Substitutions in a minibinder against a DUF1844 domain-containing protein

The target was a bacterial DUF1844 domain-containing protein.

Target sequence: MTFTGFILSLATTAAVHFGDIADPNTGEKIEPNLPAAAQMIELIALLQEKTKGNLIEPEERLVDDLLYELRLRYVQAQQGGSRIIHP

Starting binder sequence: ALRAIIEAILEYMEEIRDREPPEALARKARLLASLVDLIIGSSEEVSDDLKEQIGEIAEKEDDGDDGEEARRRAYNLFLALMSLLREVRRELQ

The two are predicted to dock like this:
């Protein structure tokens, strides 16, 4: 497993908590869990800090860009302008 | 910045394509499609048709079958996402 693959797996987990992935058992979208999404974003940010100075340029850019996009979506979700997923 | 994320995803998909079994590739395709759907949702550069197709991949259910045809469908789902992401990358230029 590469660093890129690992970071992407964490980012997809955050995306689950925004309600973008169907539950594999029911086929229905998982209800949003913004605190869990925030925890995943914080985990990615912690990894960025702990790996500082040890990433090649494409890896650094990926982490920066993912954090930016995920945080933007988190703020949008908090403001009540988020997507609403209903069964 | 979105283009860089799409490019990283494509590089990752190319890396695992020949190393992982089809059912694992399909599961990862659904997860990656969900991430892409999230981050491109408000982009005006990406066509609505591409967004819809990516969202459909994110919503695909596991086949649950491990037969030869199910593995072929799984692999084709992964390849379909790769193709869609190459189009997204092109539109984000």
């Amino acid at each position: 497993m590469t660093f890129t693959g690992f970071i992407l797996s964490l980012a997809t987990t955050a995306a689950v908590h925004f309600g973008d992935i169907a539950d594999p058992n029911t086929g229905e979208k998982i209800e949003p869990n913004l605190p869990a999404a925030a925890q995943m974003i914080e985990l990615i940010a912690l990894l960025q800090e702990k790996t500082k100075g040890n990433l090649i340029e494409p890896e650094e850019r990926l982490v920066d860009d993912l954090l930016y996009e995920l945080r933007l979506r988190y703020v949008q979700a908090q403001q009540g302008g988020s997507r609403i997923i209903h069964p | 910045a979105l283009r860089a994320i799409i490019e990283a995803i494509l590089e990752y998909m190319e890396e695992i394509r020949d190393r992982e079994p089809p059912e694992a590739l399909a599961r990862k395709a659904r997860l990656l499609a969900s991430l892409v759907d999230l981050i491109i949702g408000s982009s005006e550069e990406v066509s609505d048709d591409l967004k819809e197709q990516i969202g459909e991949i994110a919503e695909k259910e596991d086949d649950g079958d491990d037969g030869e045809e199910a593995r072929r469908r799984a692999y084709n789902l992964f390849l379909a996402l790769m193709s869609l992401l190459r189009e997204v990358r092109r539109e984000l230029q």

All structures and binding effects described here were predicted, and none was measured.

Round 1 made L32Q in the starting design, which served as the first reference. Leu32, in the binder's second helix, had rested against target Leu8. The predicted call was reduced binding, and the substitution was dropped. The variant could not be placed reliably on the target, but a polar amide was probably a poor partner for that leucine.

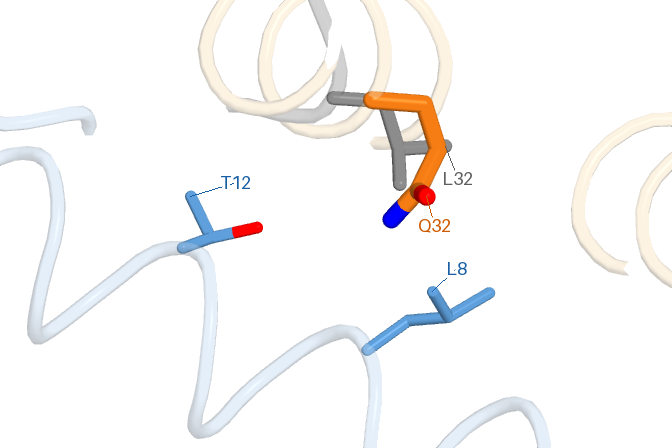
L32Q near target Leu8 and Thr12, with the old side chain gray, the new one orange and target residues blue. Only one of the repeated predictions is pictured each time, with dashes for its possible hydrogen bonds; the discussion ignores those that don't recur across predictions.

Round 2 tried L38A. Binder Leu38 had touched target Ala15, Phe18, Asp20 and Arg73, with a backbone hydrogen bond to Arg73. Following the substitution, the complex was predicted to be less stable, so leucine stayed. No dependable structure emerged, though alanine was presumably too short to span this patch.

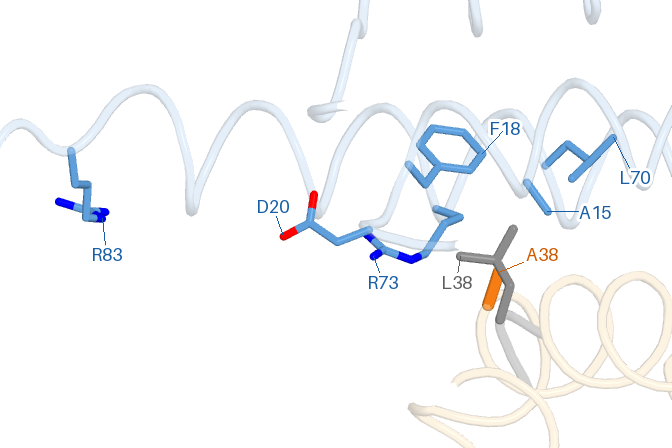
L38A with target Ala15, Phe18, Asp20 and Arg73.

Round 3 introduced A1S at the binder's N-terminus, where alanine had only grazed target Asp65. In the modelled complex, the variant bound far more favorably than the reference and replaced it. Ser1 made a backbone hydrogen bond to Asp65, and binder Ile5 gained contact with target Glu69. The small polar residue may have helped seat the start of the first helix.

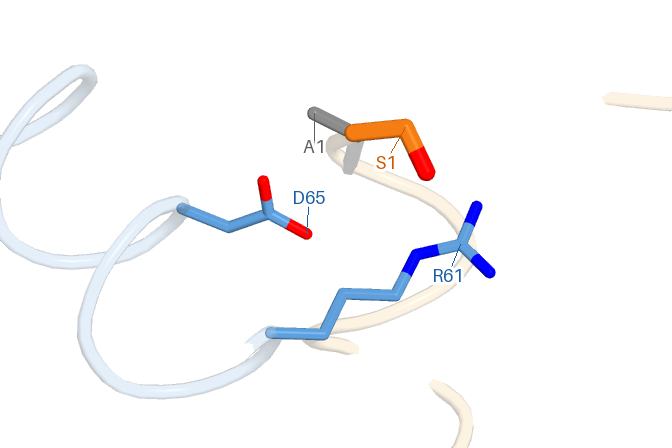
A1S beside target Arg61 and Asp65.

Round 4 made L31F in the binder's second helix, where leucine had lain against target Thr12 and Pro24. The predicted grip on the target loosened sharply, and Leu31 was retained. The variant's placement was uncertain; a rigid aromatic ring may have been too bulky for the site.

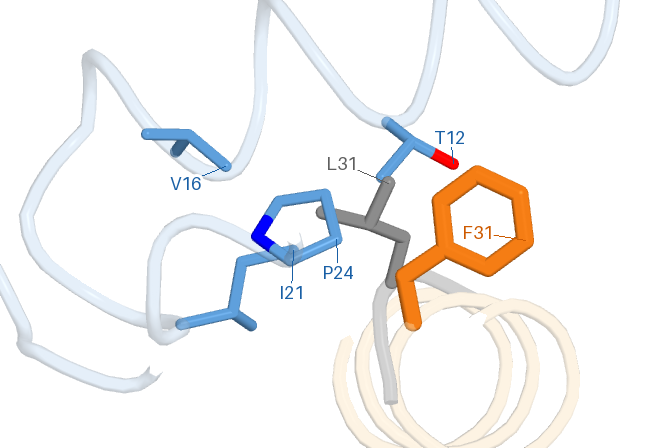
L31F among target Thr12, Val16, Ile21 and Pro24.

Round 5 tested I5N. Ile5, in the binder's first helix, had contacted Leu62, Asp65, Leu66 and Glu69 along a target helix. Judged against the reference, the computed effect was a large reduction in binding, and isoleucine stayed. The new contacts could not be trusted, but asparagine would likely have put a polar group against two leucines that offered it no side-chain hydrogen bonds.

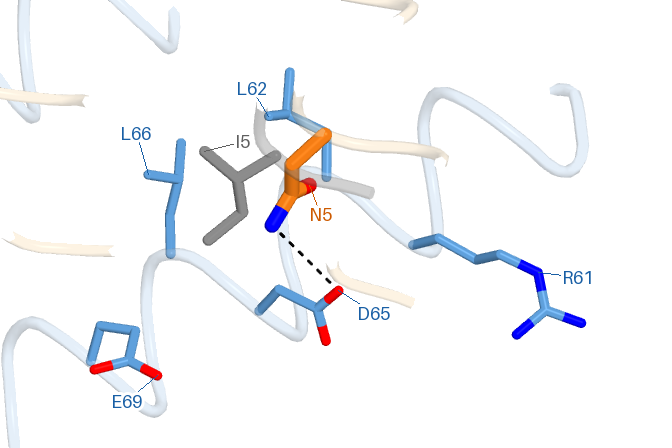
I5N facing target Leu62, Asp65, Leu66 and Glu69.

Round 6 combined L35A and L38V in the second helix. Binder Leu35 had covered target Ala11, Thr12 and Ala15, while binder Leu38 had met target Ala15, Phe18 and Arg73. With both substitutions, the design ranked far below the reference as a predicted binder and was set aside. It had no reliable bound arrangement. Shortening both side chains probably removed much hydrophobic contact, although their shares of the loss could not be separated.

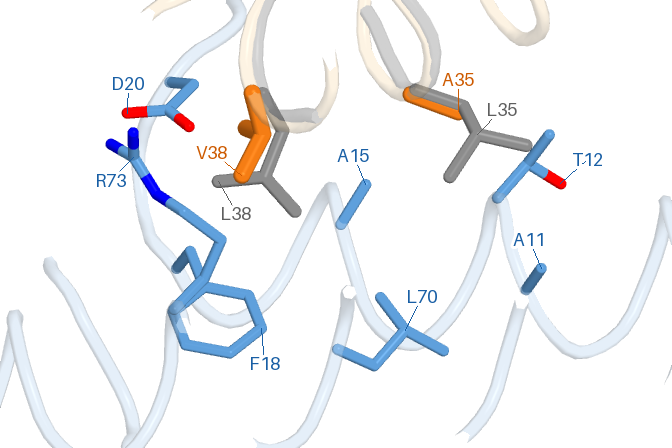
L35A and L38V laid onto the earlier design's pose, with target Ala11, Thr12, Ala15, Phe18 and Arg73.

Round 7 paired L35I with G41Q. Binder Leu35 had sat against target Ala11, Thr12 and Ala15, and binder Gly41 had just brushed target Arg73. The prediction was for greatly reduced binding, and neither substitution was kept. The model gave no clear placement. Isoleucine's branch near the backbone may have fitted poorly, but the added bulk of glutamine could also have been responsible.

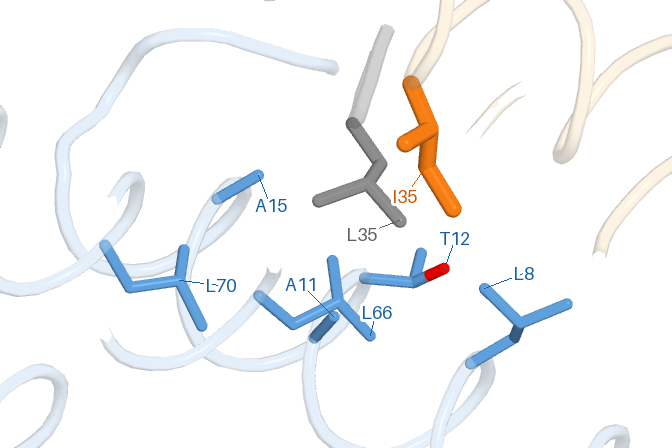
L35I near target Ala11, Thr12, Ala15 and Leu66.

Round 8 brought S34A and K60A together. Binder Ser34 had touched target Ile21, whereas Lys60, in a binder loop, had made no lasting target contact. The resulting complex was predicted to be more stable, and both substitutions entered the reference. Ala34 still touched Ile21, and Ala60 had no consistent partner. A methyl group plausibly suited isoleucine better than a hydroxyl did, but the contacts showed no clear cause and neither substitution was tested alone.

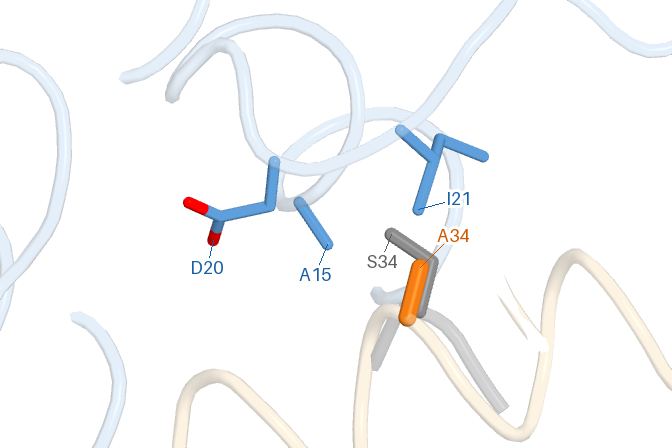
S34A beside target Ala15, Asp20 and Ile21.

Round 9 tried I5L, at the binder isoleucine lying across target Leu62, Asp65, Leu66 and Glu69. As modelled, the variant bound far less favorably than the reference and was discarded. Its position on the target was unresolved. Since leucine matches isoleucine in size and is also hydrophobic, this result and I5N together suggested that the site needed isoleucine's particular shape.

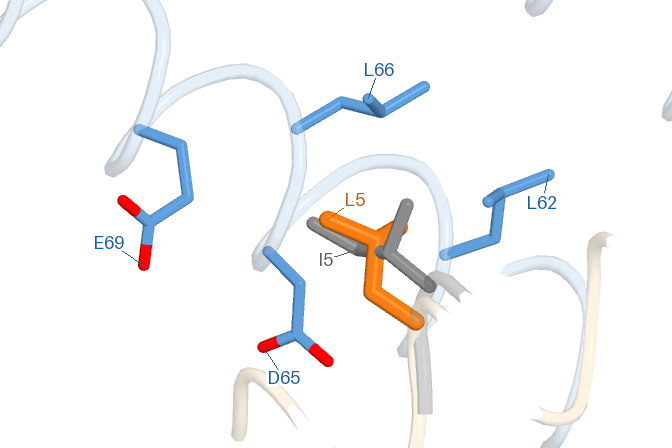
I5L against target Leu62, Asp65, Leu66 and Glu69.

Round 10 made L35T alone, changing the binder residue over target Ala11, Thr12 and Ala15. The computed grip loosened greatly, so Leu35 remained. No trustworthy complex was obtained. Threonine is shorter and more polar, and the results with alanine and isoleucine, though confounded by accompanying substitutions, were also consistent with a need for leucine's reach and shape.

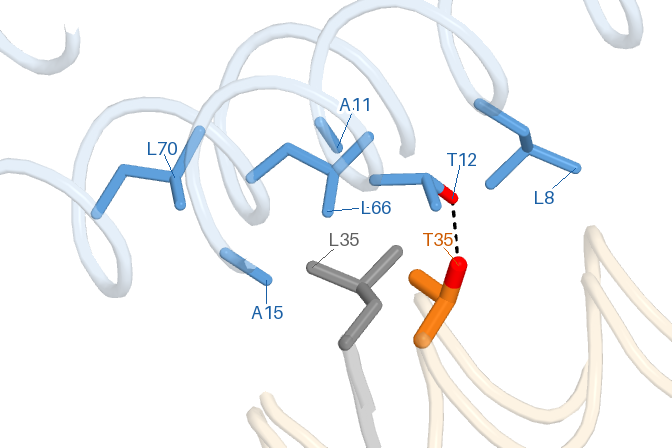
L35T with target Ala11, Thr12, Ala15 and Leu66.

Round 11 tested S1K, replacing the binder serine that had made a backbone hydrogen bond to target Asp65. The predicted effect relative to the reference was a reduction in binding, and serine was kept. Lys1 touched target Asp65 and Tyr68 and formed a salt bridge with Asp65, but the backbone bond was gone. A flexible charge pair at the chain end may have been worth less than that bond, which appeared with serine and with neither alanine nor lysine.

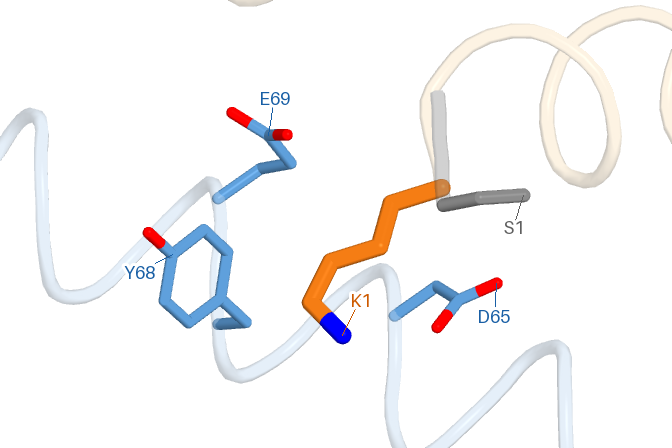
S1K near target Asp65, Tyr68 and Glu69.

Round 12 placed A8I in the first helix, where binder Ala8 had sat against target Leu62. In expected binding, the variant ranked far below the reference and went no further. Ile8 still touched Leu62, while binder Leu35 lost target Ala15 and gained target Leu66. The larger side chain may have wedged into a close approach between helices and shifted the binder.

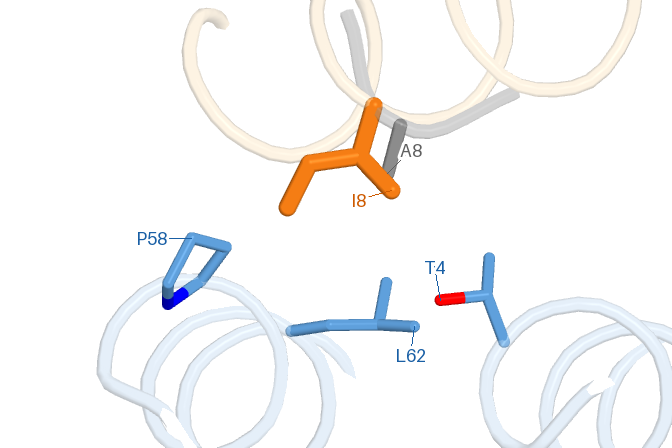
A8I among target Thr4, Pro58 and Leu62.

Round 13 made Y12L farther along that helix. Binder Tyr12 had lain over target Gly5 and Leu8. The predicted call was much weaker binding, and tyrosine stayed. The variant's contacts were too uncertain to read. Glycine leaves a shallow patch on a helix, which a flat ring probably covered better than leucine could.

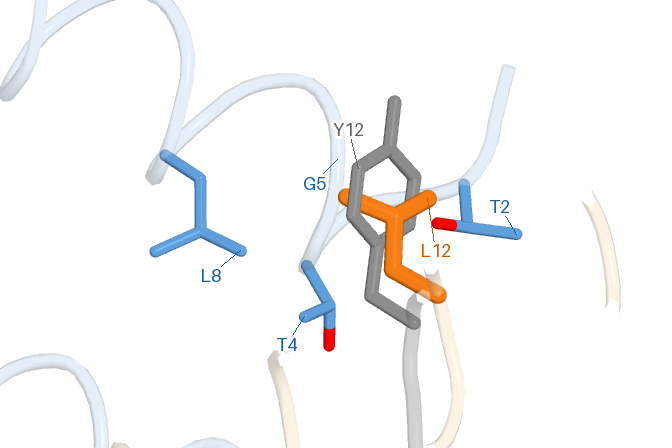
Y12L beside target Gly5 and Leu8.

Round 14 introduced L2K, where binder Leu2 had leaned on target Glu69. Following the substitution, the complex was computed to be more stable, and the variant became the reference. Lys2 kept the contact and added a salt bridge, a likely advantage over leucine beside a carboxylate. Elsewhere, binder Leu35 reached target Leu66, and binder Leu38 reached target Leu70 while losing its backbone hydrogen bond to Arg73. Binder Leu32 also lost its packing against target Leu8.

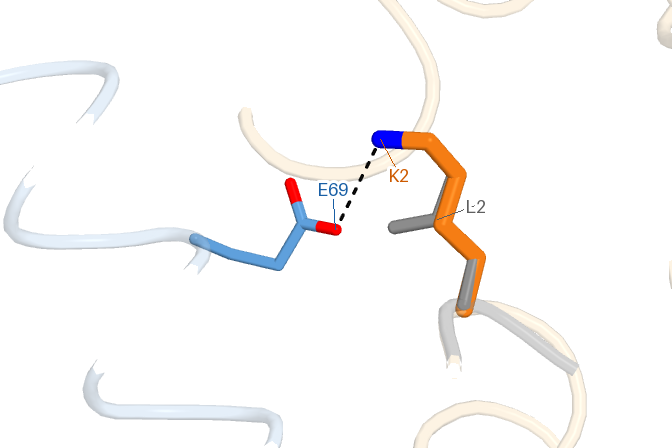
L2K next to target Glu69.

Round 15 tried R19E, reversing the charge of a first-helix binder residue that had no persistent target contact. In the modelled complex, the variant bound about as favorably as the reference, which was left unchanged. Glu19 found no regular partner either, so charge at this position probably mattered little to the interface.

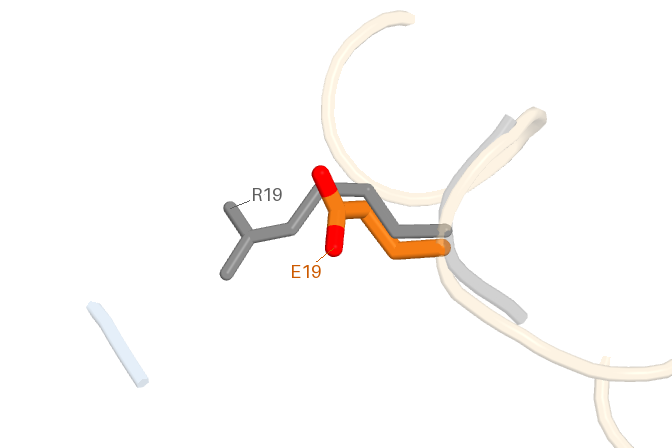
R19E, with no target residue close enough to be drawn.

Round 16 tested I9L. Ile9, in the binder's first helix, had touched target Leu8. The predicted grip loosened, and isoleucine was retained. Leu9 met the same target residue, so the contacts did not explain the loss; a subtle difference in fit was possible.

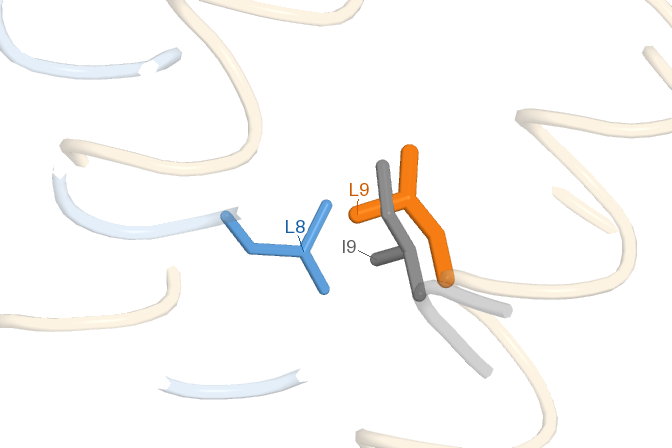
I9L against target Leu8.

Round 17 combined L32Q and A34S. In this reference, binder Leu32 had only skimmed target Thr12, and binder Ala34 had rested on target Ile21. The computed effect was a reduction in binding, and neither substitution was adopted. Gln32 made only glancing contact with target Leu8 and Thr12, as did Ser34 with target Ala15 and Ile21. Added polarity at either position may have contributed, in keeping with rounds 1 and 8.

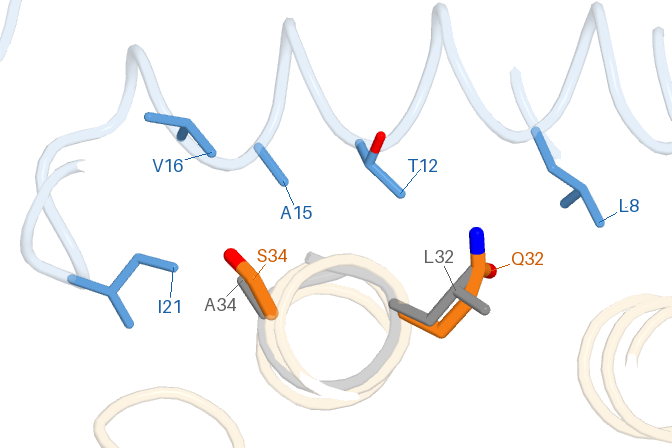
L32Q and A34S with target Leu8, Thr12, Ala15 and Ile21.

The best design overall was the reference from round 14, carrying A1S, L2K, S34A and K60A. It ranked far above the start in predicted binding, and its interface was modelled with confidence.

Final binder sequence: SKRAIIEAILEYMEEIRDREPPEALARKARLLAALVDLIIGSSEEVSDDLKEQIGEIAEAEDDGDDGEEARRRAYNLFLALMSLLREVRRELQ

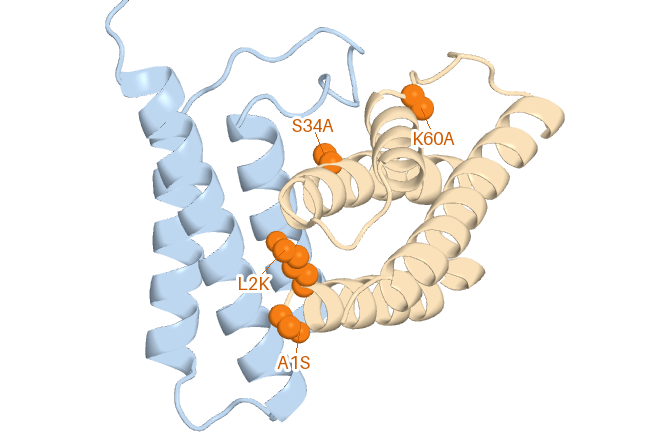
The whole final complex, with the target pale blue, the binder pale orange and the side chains that differ from the start as orange spheres.

The predictions favored a closely fitted hydrophobic face across two binder helices. On the first, that meant Ile5 against target Leu62 and Leu66, a small Ala8 beside target Leu62, Ile9 on target Leu8, and aromatic Tyr12 over target Gly5 and Leu8. On the second, it meant Leu31 against target Thr12 and Pro24, Leu35 across target Ala11, Thr12 and Leu66, and Leu38 among target Ala15, Phe18, Leu70 and Arg73. Leucine was also preferred to glutamine at binder position 32, while the support for Ala34 beside target Ile21 came only from paired substitutions.

At the binder's N-terminus, the predictions favored polar partners for the target's acidic residues: serine at position 1 for a backbone hydrogen bond to Asp65, and lysine at position 2 for a salt bridge to Glu69. They disfavored lysine at position 1, extra bulk at 8 and 31, and shorter or more polar residues in the hydrophobic face. Even exchanging isoleucine for leucine, at position 5 or 9, weakened predicted binding.